Student: The target is a dodecin domain-containing protein from Halomonadaceae, with this sequence: MKSATVRVRDAIGGYAATLQGQRATCAWSHEEAARRVAQKVYGDTVDVVNDYLRDSDVAAGVRYRYHITHATDQSEVN

The starting design is a minibinder of 91 residues: GDGDAGLPANVNISGVSGVADTLVVKNPSPEERKLAKKVKRAFKKSKTFKDFNRSLDELKYRGRLSRKENRFVWKVSRRLRLRAKRKLRQQ

A model of the two together, with the target as the first chain:
Amino acid sequence: MKSATVRVRDAIGGYAATLQGQRATCAWSHEEAARRVAQKVYGDTVDVVNDYLRDSDVAAGVRYRYHITHATDQSEVN
Amino acid sequence: GDGDAGLPANVNISGVSGVADTLVVKNPSPEERKLAKKVKRAFKKSKTFKDFNRSLDELKYRGRLSRKENRFVWKVSRRLRLRAKRKLRQQ
């Protein structure tokens, strides 16, 4: 299982999410922007979980944070 | 022009606030029922999807939601947004 953090900023016309050098946008949803960038990195099957901002996110101008997991076998969900 | 998926980024969602009245949460716990009502109310008061998302962020922090509760709020909100988007495109 792989996990990562997606950080999302407000942008002109919507939201911009970044992950591992990839970028994705969505005009109406920061969750969807995060999902799109996660899918670019991990493929279509990702779990996208809204998370609390950390102080470092706020200092960097980040407005939204998502925890991403790429689960290829969901039968072992805790 | 068009923002994401053929809708303007600041499209007014007030005209489709009624989608909140038809969305059903299956077998909600008492806490989930309360949270779903708050999400639906926030949706009905919002003029844009950005306003709605901002209201959800406020709910998360003011309500000190657990990770599980916050996931539920955003799950409901996603269903409302998708239904609203679909209805706006039919207009």

How does it sit on the target?

Tutor: It has no reliably predicted placement. All the structures and binding outcomes here come from a prediction model rather than from measurement. Each trial makes a replacement in the template, meaning the best design so far, and is judged against it.

Student: Does changing the binder's lysine 85 to alanine enhance binding?

Tutor: No, it reduces predicted binding. The replacement cuts a long, positively charged side chain in helix 4 down to a methyl group. Neither version settles on the target, so there are no contacts to explain the decline.

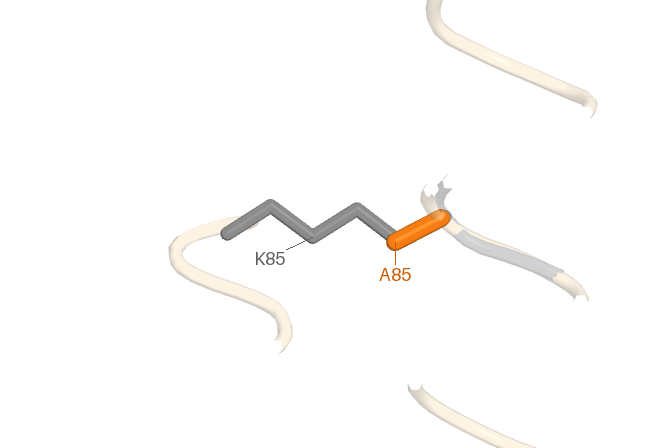
Lysine 85 to alanine, with the old side chain gray and the new one orange; target residues, blue in close-ups, are too distant to appear here. Only one of the repeated predictions is pictured each time, with dashes for its possible hydrogen bonds; a bond that most other predictions lack is treated as absent in the text.

Student: Does arginine 81 to leucine help or hurt?

Tutor: It hurts, by the prediction. This helix 4 position may need arginine's charge or reach, both of which leucine lacks, but the placement is uncertain before and after.

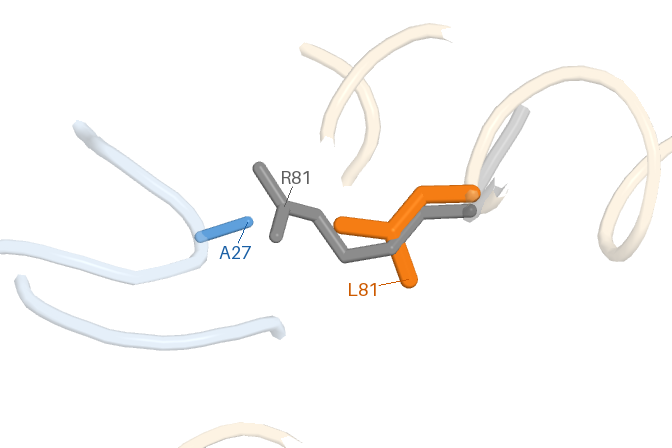
Arginine 81 to leucine, with the target's Ala27.

Student: If we changed arginine 78 to aspartate, should we expect the binder to improve?

Tutor: No, expect a decline. A long, positive side chain in helix 4 becomes short and negative. Either difference could matter, and without a dependable pose for either design, the cause stays open.

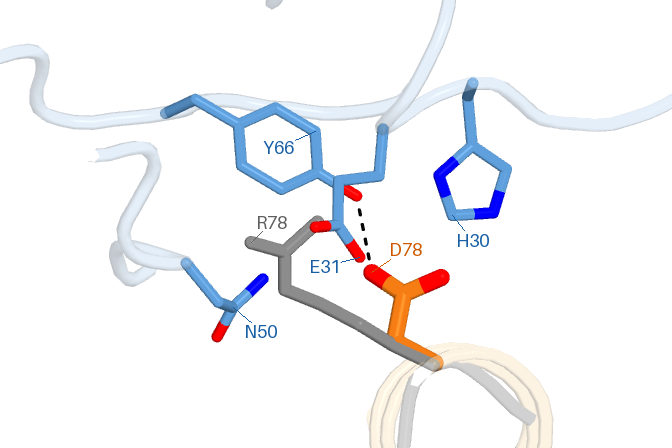
Arginine 78 to aspartate, with the target's His30, Glu31, Asn50 and Tyr66.

Student: Is alanine 5 to glycine an improvement or a regression over the template?

Tutor: A predicted improvement, and Gly5 is carried forward. The binder now takes a definite position, although this loop residue makes no consistent contact with the target. Glycine allows backbone shapes that alanine disfavors, so the benefit may come indirectly, through a freer loop.

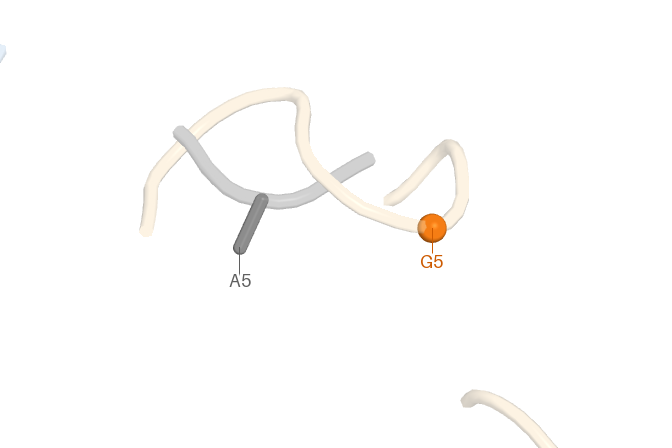
Alanine 5 to glycine, with no target residue near enough to show.

Student: How would binding shift if the binder took on alanine 9 to arginine?

Tutor: It is predicted to weaken. In the template, this loop alanine rests against the target's Ala27, and with arginine the placement becomes uncertain. A spot that suits a methyl group may have no room for a long, charged chain.

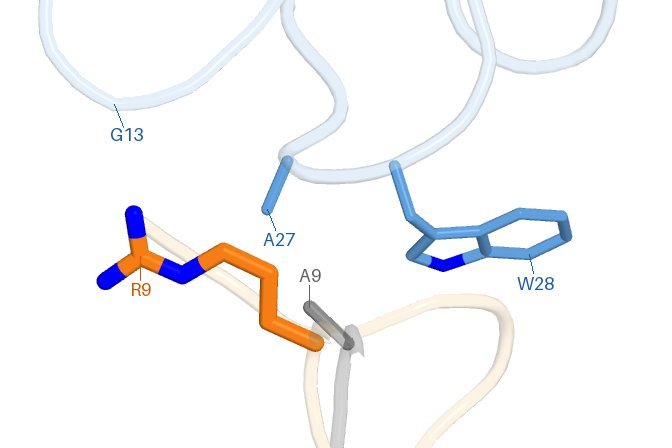
Alanine 9 to arginine, with the target's Gly13, Ala27 and Trp28.

Student: Does changing the binder's glutamate 32 to histidine enhance binding?

Tutor: No, predicted binding is about the same, so the template stays. Neither residue keeps a contact with the target from this position in helix 2. Elsewhere, the binder's Asp4 comes near the target's Glu32, also negative, with no evident net cost.

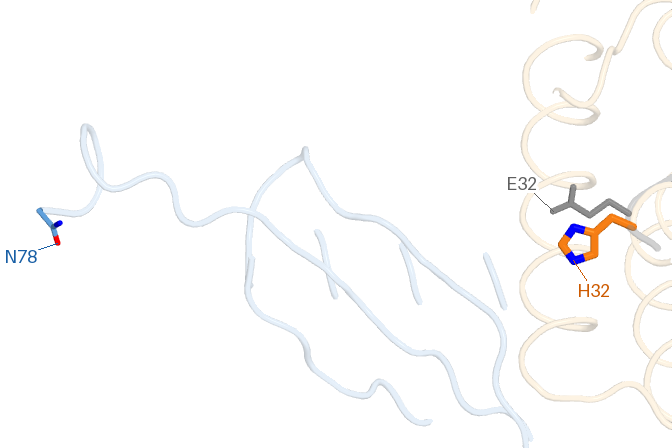
Glutamate 32 to histidine in the binder, with the target's Asn78.

Student: Does aspartate 57 to serine help or hurt?

Tutor: It hurts badly in the prediction. Asp57, in helix 3, only grazes the target's Tyr64, yet the serine variant has no settled placement. So slight a contact doesn't explain so large a loss.

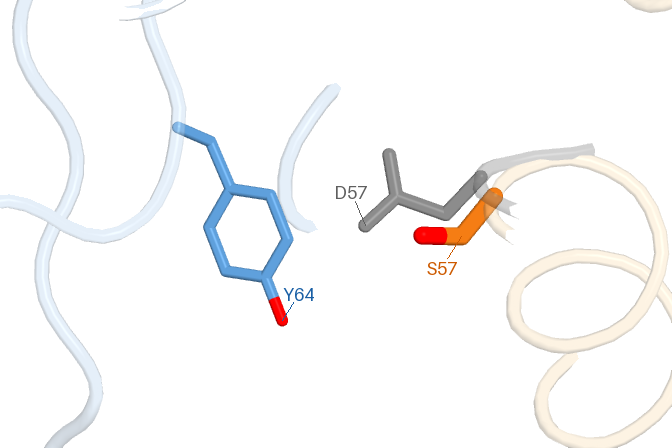
Aspartate 57 to serine, with the target's Tyr64.

Student: If we changed arginine 78 to lysine, should we expect an improvement?

Tutor: No, expect a steep decline. In this template Arg78 just brushes the target's Glu31, and with lysine the pose becomes unreliable. Since lysine and aspartate both fare worse, positive charge alone seems insufficient. Arginine's broad guanidinium group, with its extra hydrogen-bond donors, may be what counts.

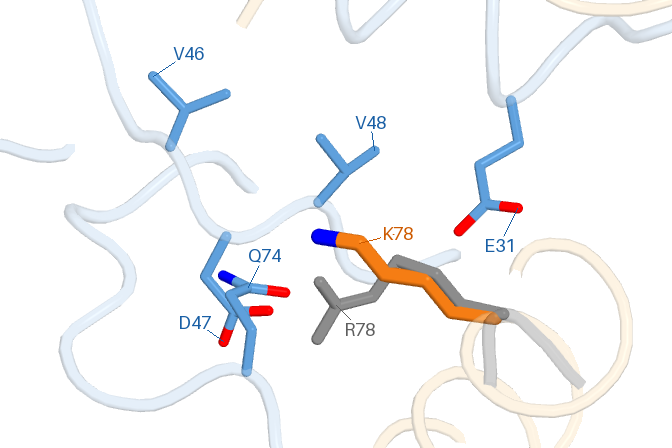
Arginine 78 to lysine, with the target's Glu31, Val46, Asp47, Val48 and Gln74.

Student: Is arginine 81 to phenylalanine an improvement or a regression?

Tutor: A predicted regression. Arg81 forms a salt bridge, a pairing of opposite charges, with the target's Glu31. Phenylalanine cannot do that, and the variant finds no clear position. Together with the leucine trial, this suggests that hydrophobic bulk is a poor substitute beside an acidic patch.

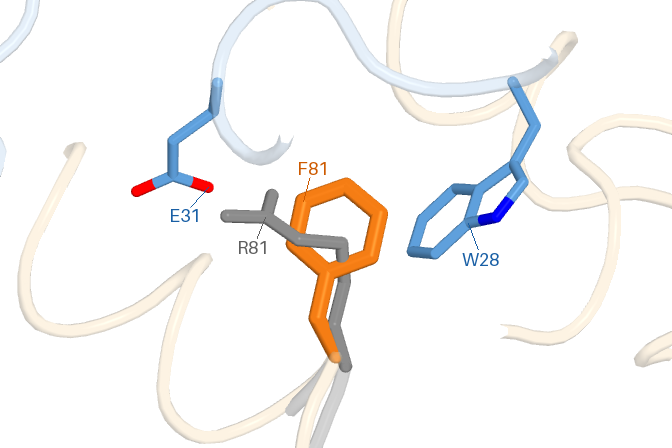
Arginine 81 to phenylalanine, with the target's Trp28 and Glu31.

Student: How would binding shift with lysine 60 to glutamate?

Tutor: It is expected to weaken sharply. From helix 3, Lys60 hydrogen-bonds to the target's Asn50 and the backbone of its Asp51. It also lies against the target's Tyr52 and bonds to it through its own backbone. With glutamate, no dependable pose remains, plausibly because a shorter hydrogen-bond acceptor cannot stand in for a long donor and brings negative charge near Asp51.

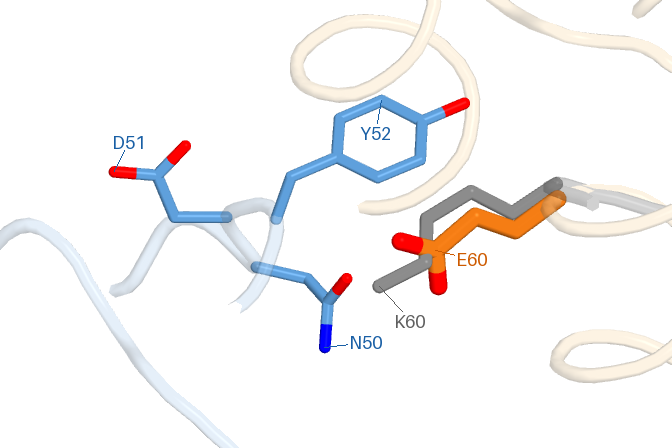
Lysine 60 to glutamate, with the target's Asn50, Asp51 and Tyr52.

Student: Does tryptophan 74 to methionine enhance binding?

Tutor: No, it reduces modelled binding. Trp74, in helix 4, presses against the target's His30, Glu31 and Asn50, whereas the methionine variant cannot be placed with confidence. A slim, flexible chain probably cannot cover the surface that the broad, rigid ring does.

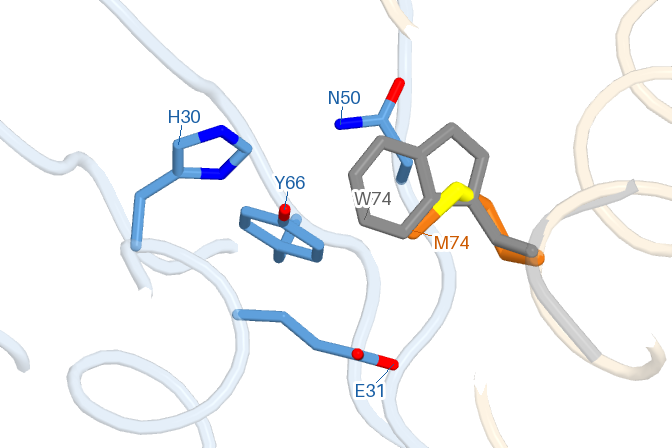
Tryptophan 74 to methionine, with the target's His30, Glu31, Asn50 and Tyr66.

Student: Does lysine 75 to glutamate help or hurt?

Tutor: It is predicted to hurt a great deal. Lys75, in helix 4, makes only glancing contact with the target's Asp47 and Asn78, but reversing its charge leaves the pose unresolved. Repulsion from Asp47 could contribute, since charges act beyond touching distance.

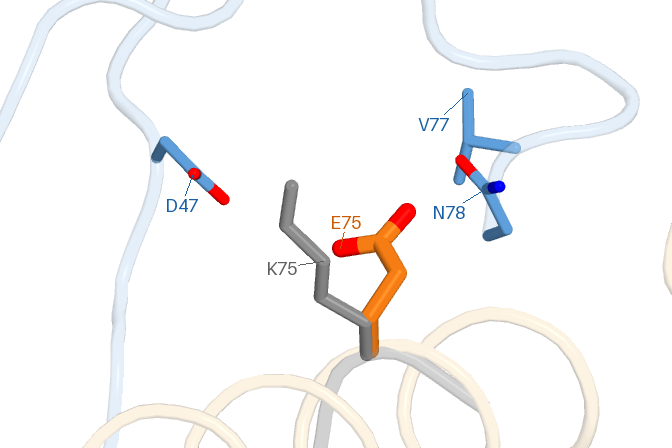
Lysine 75 to glutamate, with the target's Asp47, Val77 and Asn78.

Student: If we changed lysine 85 to methionine, should we expect the binder to improve?

Tutor: Yes, improvement is expected, and Met85 joins Gly5 in the template. Both lysine and methionine lie against the target's Trp28. Methionine offers similar length without a charge, which probably suits the ring's largely nonpolar surface. The earlier alanine result fits a need for length, although it comes from a different template.

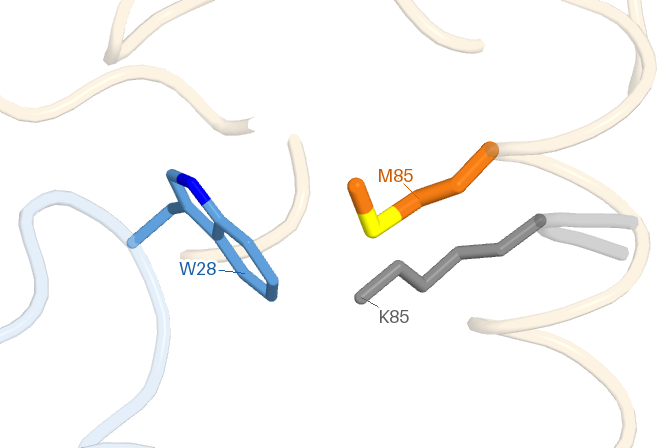
Lysine 85 to methionine, with the target's Trp28.

Student: Is lysine 50 to histidine an improvement or a regression over that template?

Tutor: A large predicted improvement, so His50 is kept too. Lysine at this helix 3 position leans on the target's Tyr15. Histidine preserves that packing and adds a hydrogen bond to it.

Other contacts change as well. The binder's Asp4 gains a salt bridge with the target's Arg36. The target's Trp28 gains packing from the binder's Leu7 and a hydrogen bond from the backbone of its Pro8, while losing touch with its Arg81. The polar ring may seat helix 3 in a way that lets this loop engage.

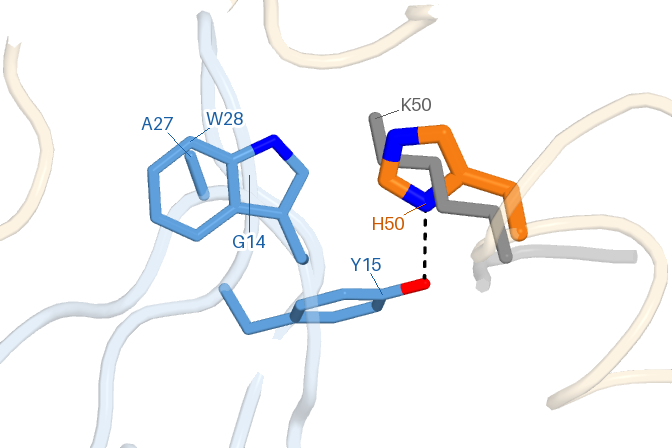
Lysine 50 to histidine, with the target's Gly14, Tyr15, Ala27 and Trp28.

Student: How would binding shift if the binder took on asparagine 53 to glutamine?

Tutor: It would weaken greatly, according to the prediction. Asn53, in helix 3, hydrogen-bonds to the target's Tyr15 and Trp28 backbone, and sits against its His30. Glutamine has the same amide on a chain one carbon longer, yet the binder loses its defined position. The extra length probably puts the amide out of register with its partners.

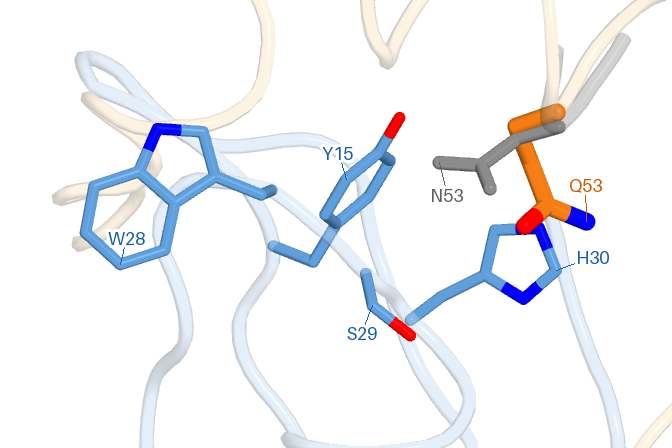
Asparagine 53 to glutamine, with the target's Tyr15, Trp28, Ser29 and His30.

Student: Does histidine 50 to valine enhance binding?

Tutor: No, it greatly reduces computed binding. Valine touches the target's Trp28 in place of histidine's packing and hydrogen bond with Tyr15. The binder's Asn53 also loses its bond to Tyr15, and its Leu7 and Pro8 lose their contacts with Trp28. Histidine outdoes both lysine and valine, which suggests that a ring able to hydrogen-bond supports the surrounding network.

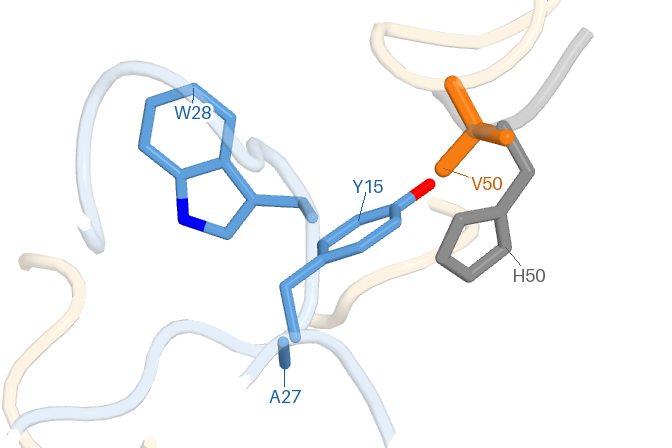
Histidine 50 to valine, with the target's Tyr15, Ala27 and Trp28.

Student: Does phenylalanine 49 to serine help or hurt?

Tutor: It hurts severely in the model. Phe49, in helix 3, nestles against the target's Trp28, and with serine there is no trustworthy pose. A small polar group presumably cannot replace the contact between aromatic rings.

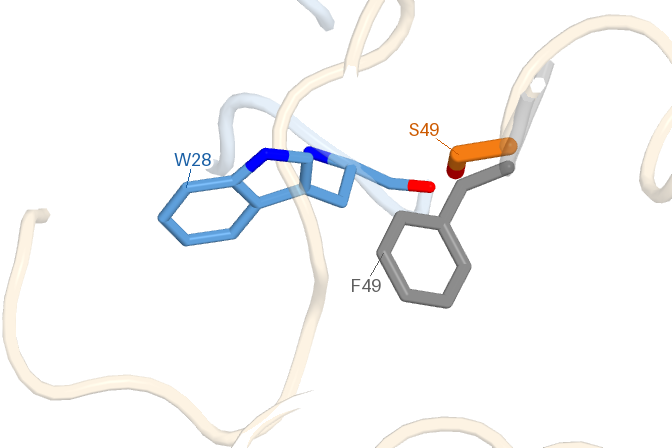
Phenylalanine 49 to serine, with the target's Trp28.

Student: Which design comes out best overall?

Tutor: The one combining alanine 5 to glycine, lysine 85 to methionine and lysine 50 to histidine. It is predicted to bind far better than the start, with a confidently modelled interface. Its sequence is: GDGDGGLPANVNISGVSGVADTLVVKNPSPEERKLAKKVKRAFKKSKTFHDFNRSLDELKYRGRLSRKENRFVWKVSRRLRLRAMRKLRQQ

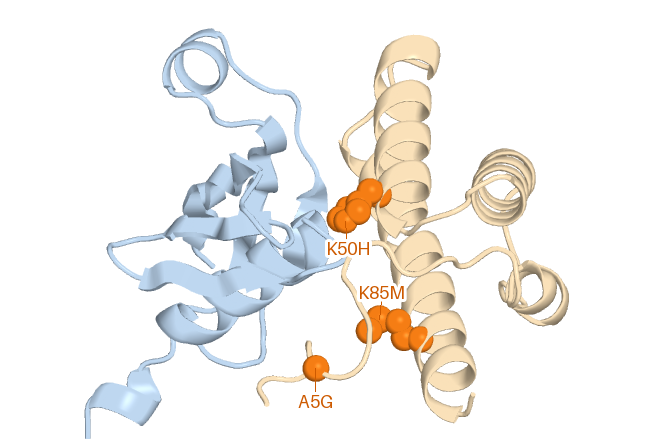
The whole final complex, with the target pale blue, the binder pale orange and the side chains that differ from the start as orange spheres.

Student: So what does this target want from a binder?

Tutor: The predictions favor surrounding the target's Trp28 with sizeable nonpolar side chains, here Leu7, Phe49 and Met85. Beside them, they favor closely fitted hydrogen-bonding groups, His50 and Asn53, for the target's Tyr15. Along the target's stretch from Asn50 to Tyr52, they favor a long positive donor, Lys60, with the broad ring of Trp74 spanning the target's His30, Glu31 and Asn50.

Arginines face the target's acidic residues. In the final pose, the binder's Arg78 and Arg81 pair with the target's Glu32, having earlier met Glu31. The binder's Arg71 pairs with the target's Asp47, and its Asn70 hydrogen-bonds to the target's Asn50, though no trial tests those positions.

The predictions also favor small loop residues, Gly5 and Ala9, and keeping Asp57. They disfavor acidic replacements at binder positions 60, 75 and 78, hydrophobic ones at 81, and removing the rings at 49, 50 or 74. Even similar side chains fare much worse at 53 and 78, so shape and reach appear to matter alongside charge.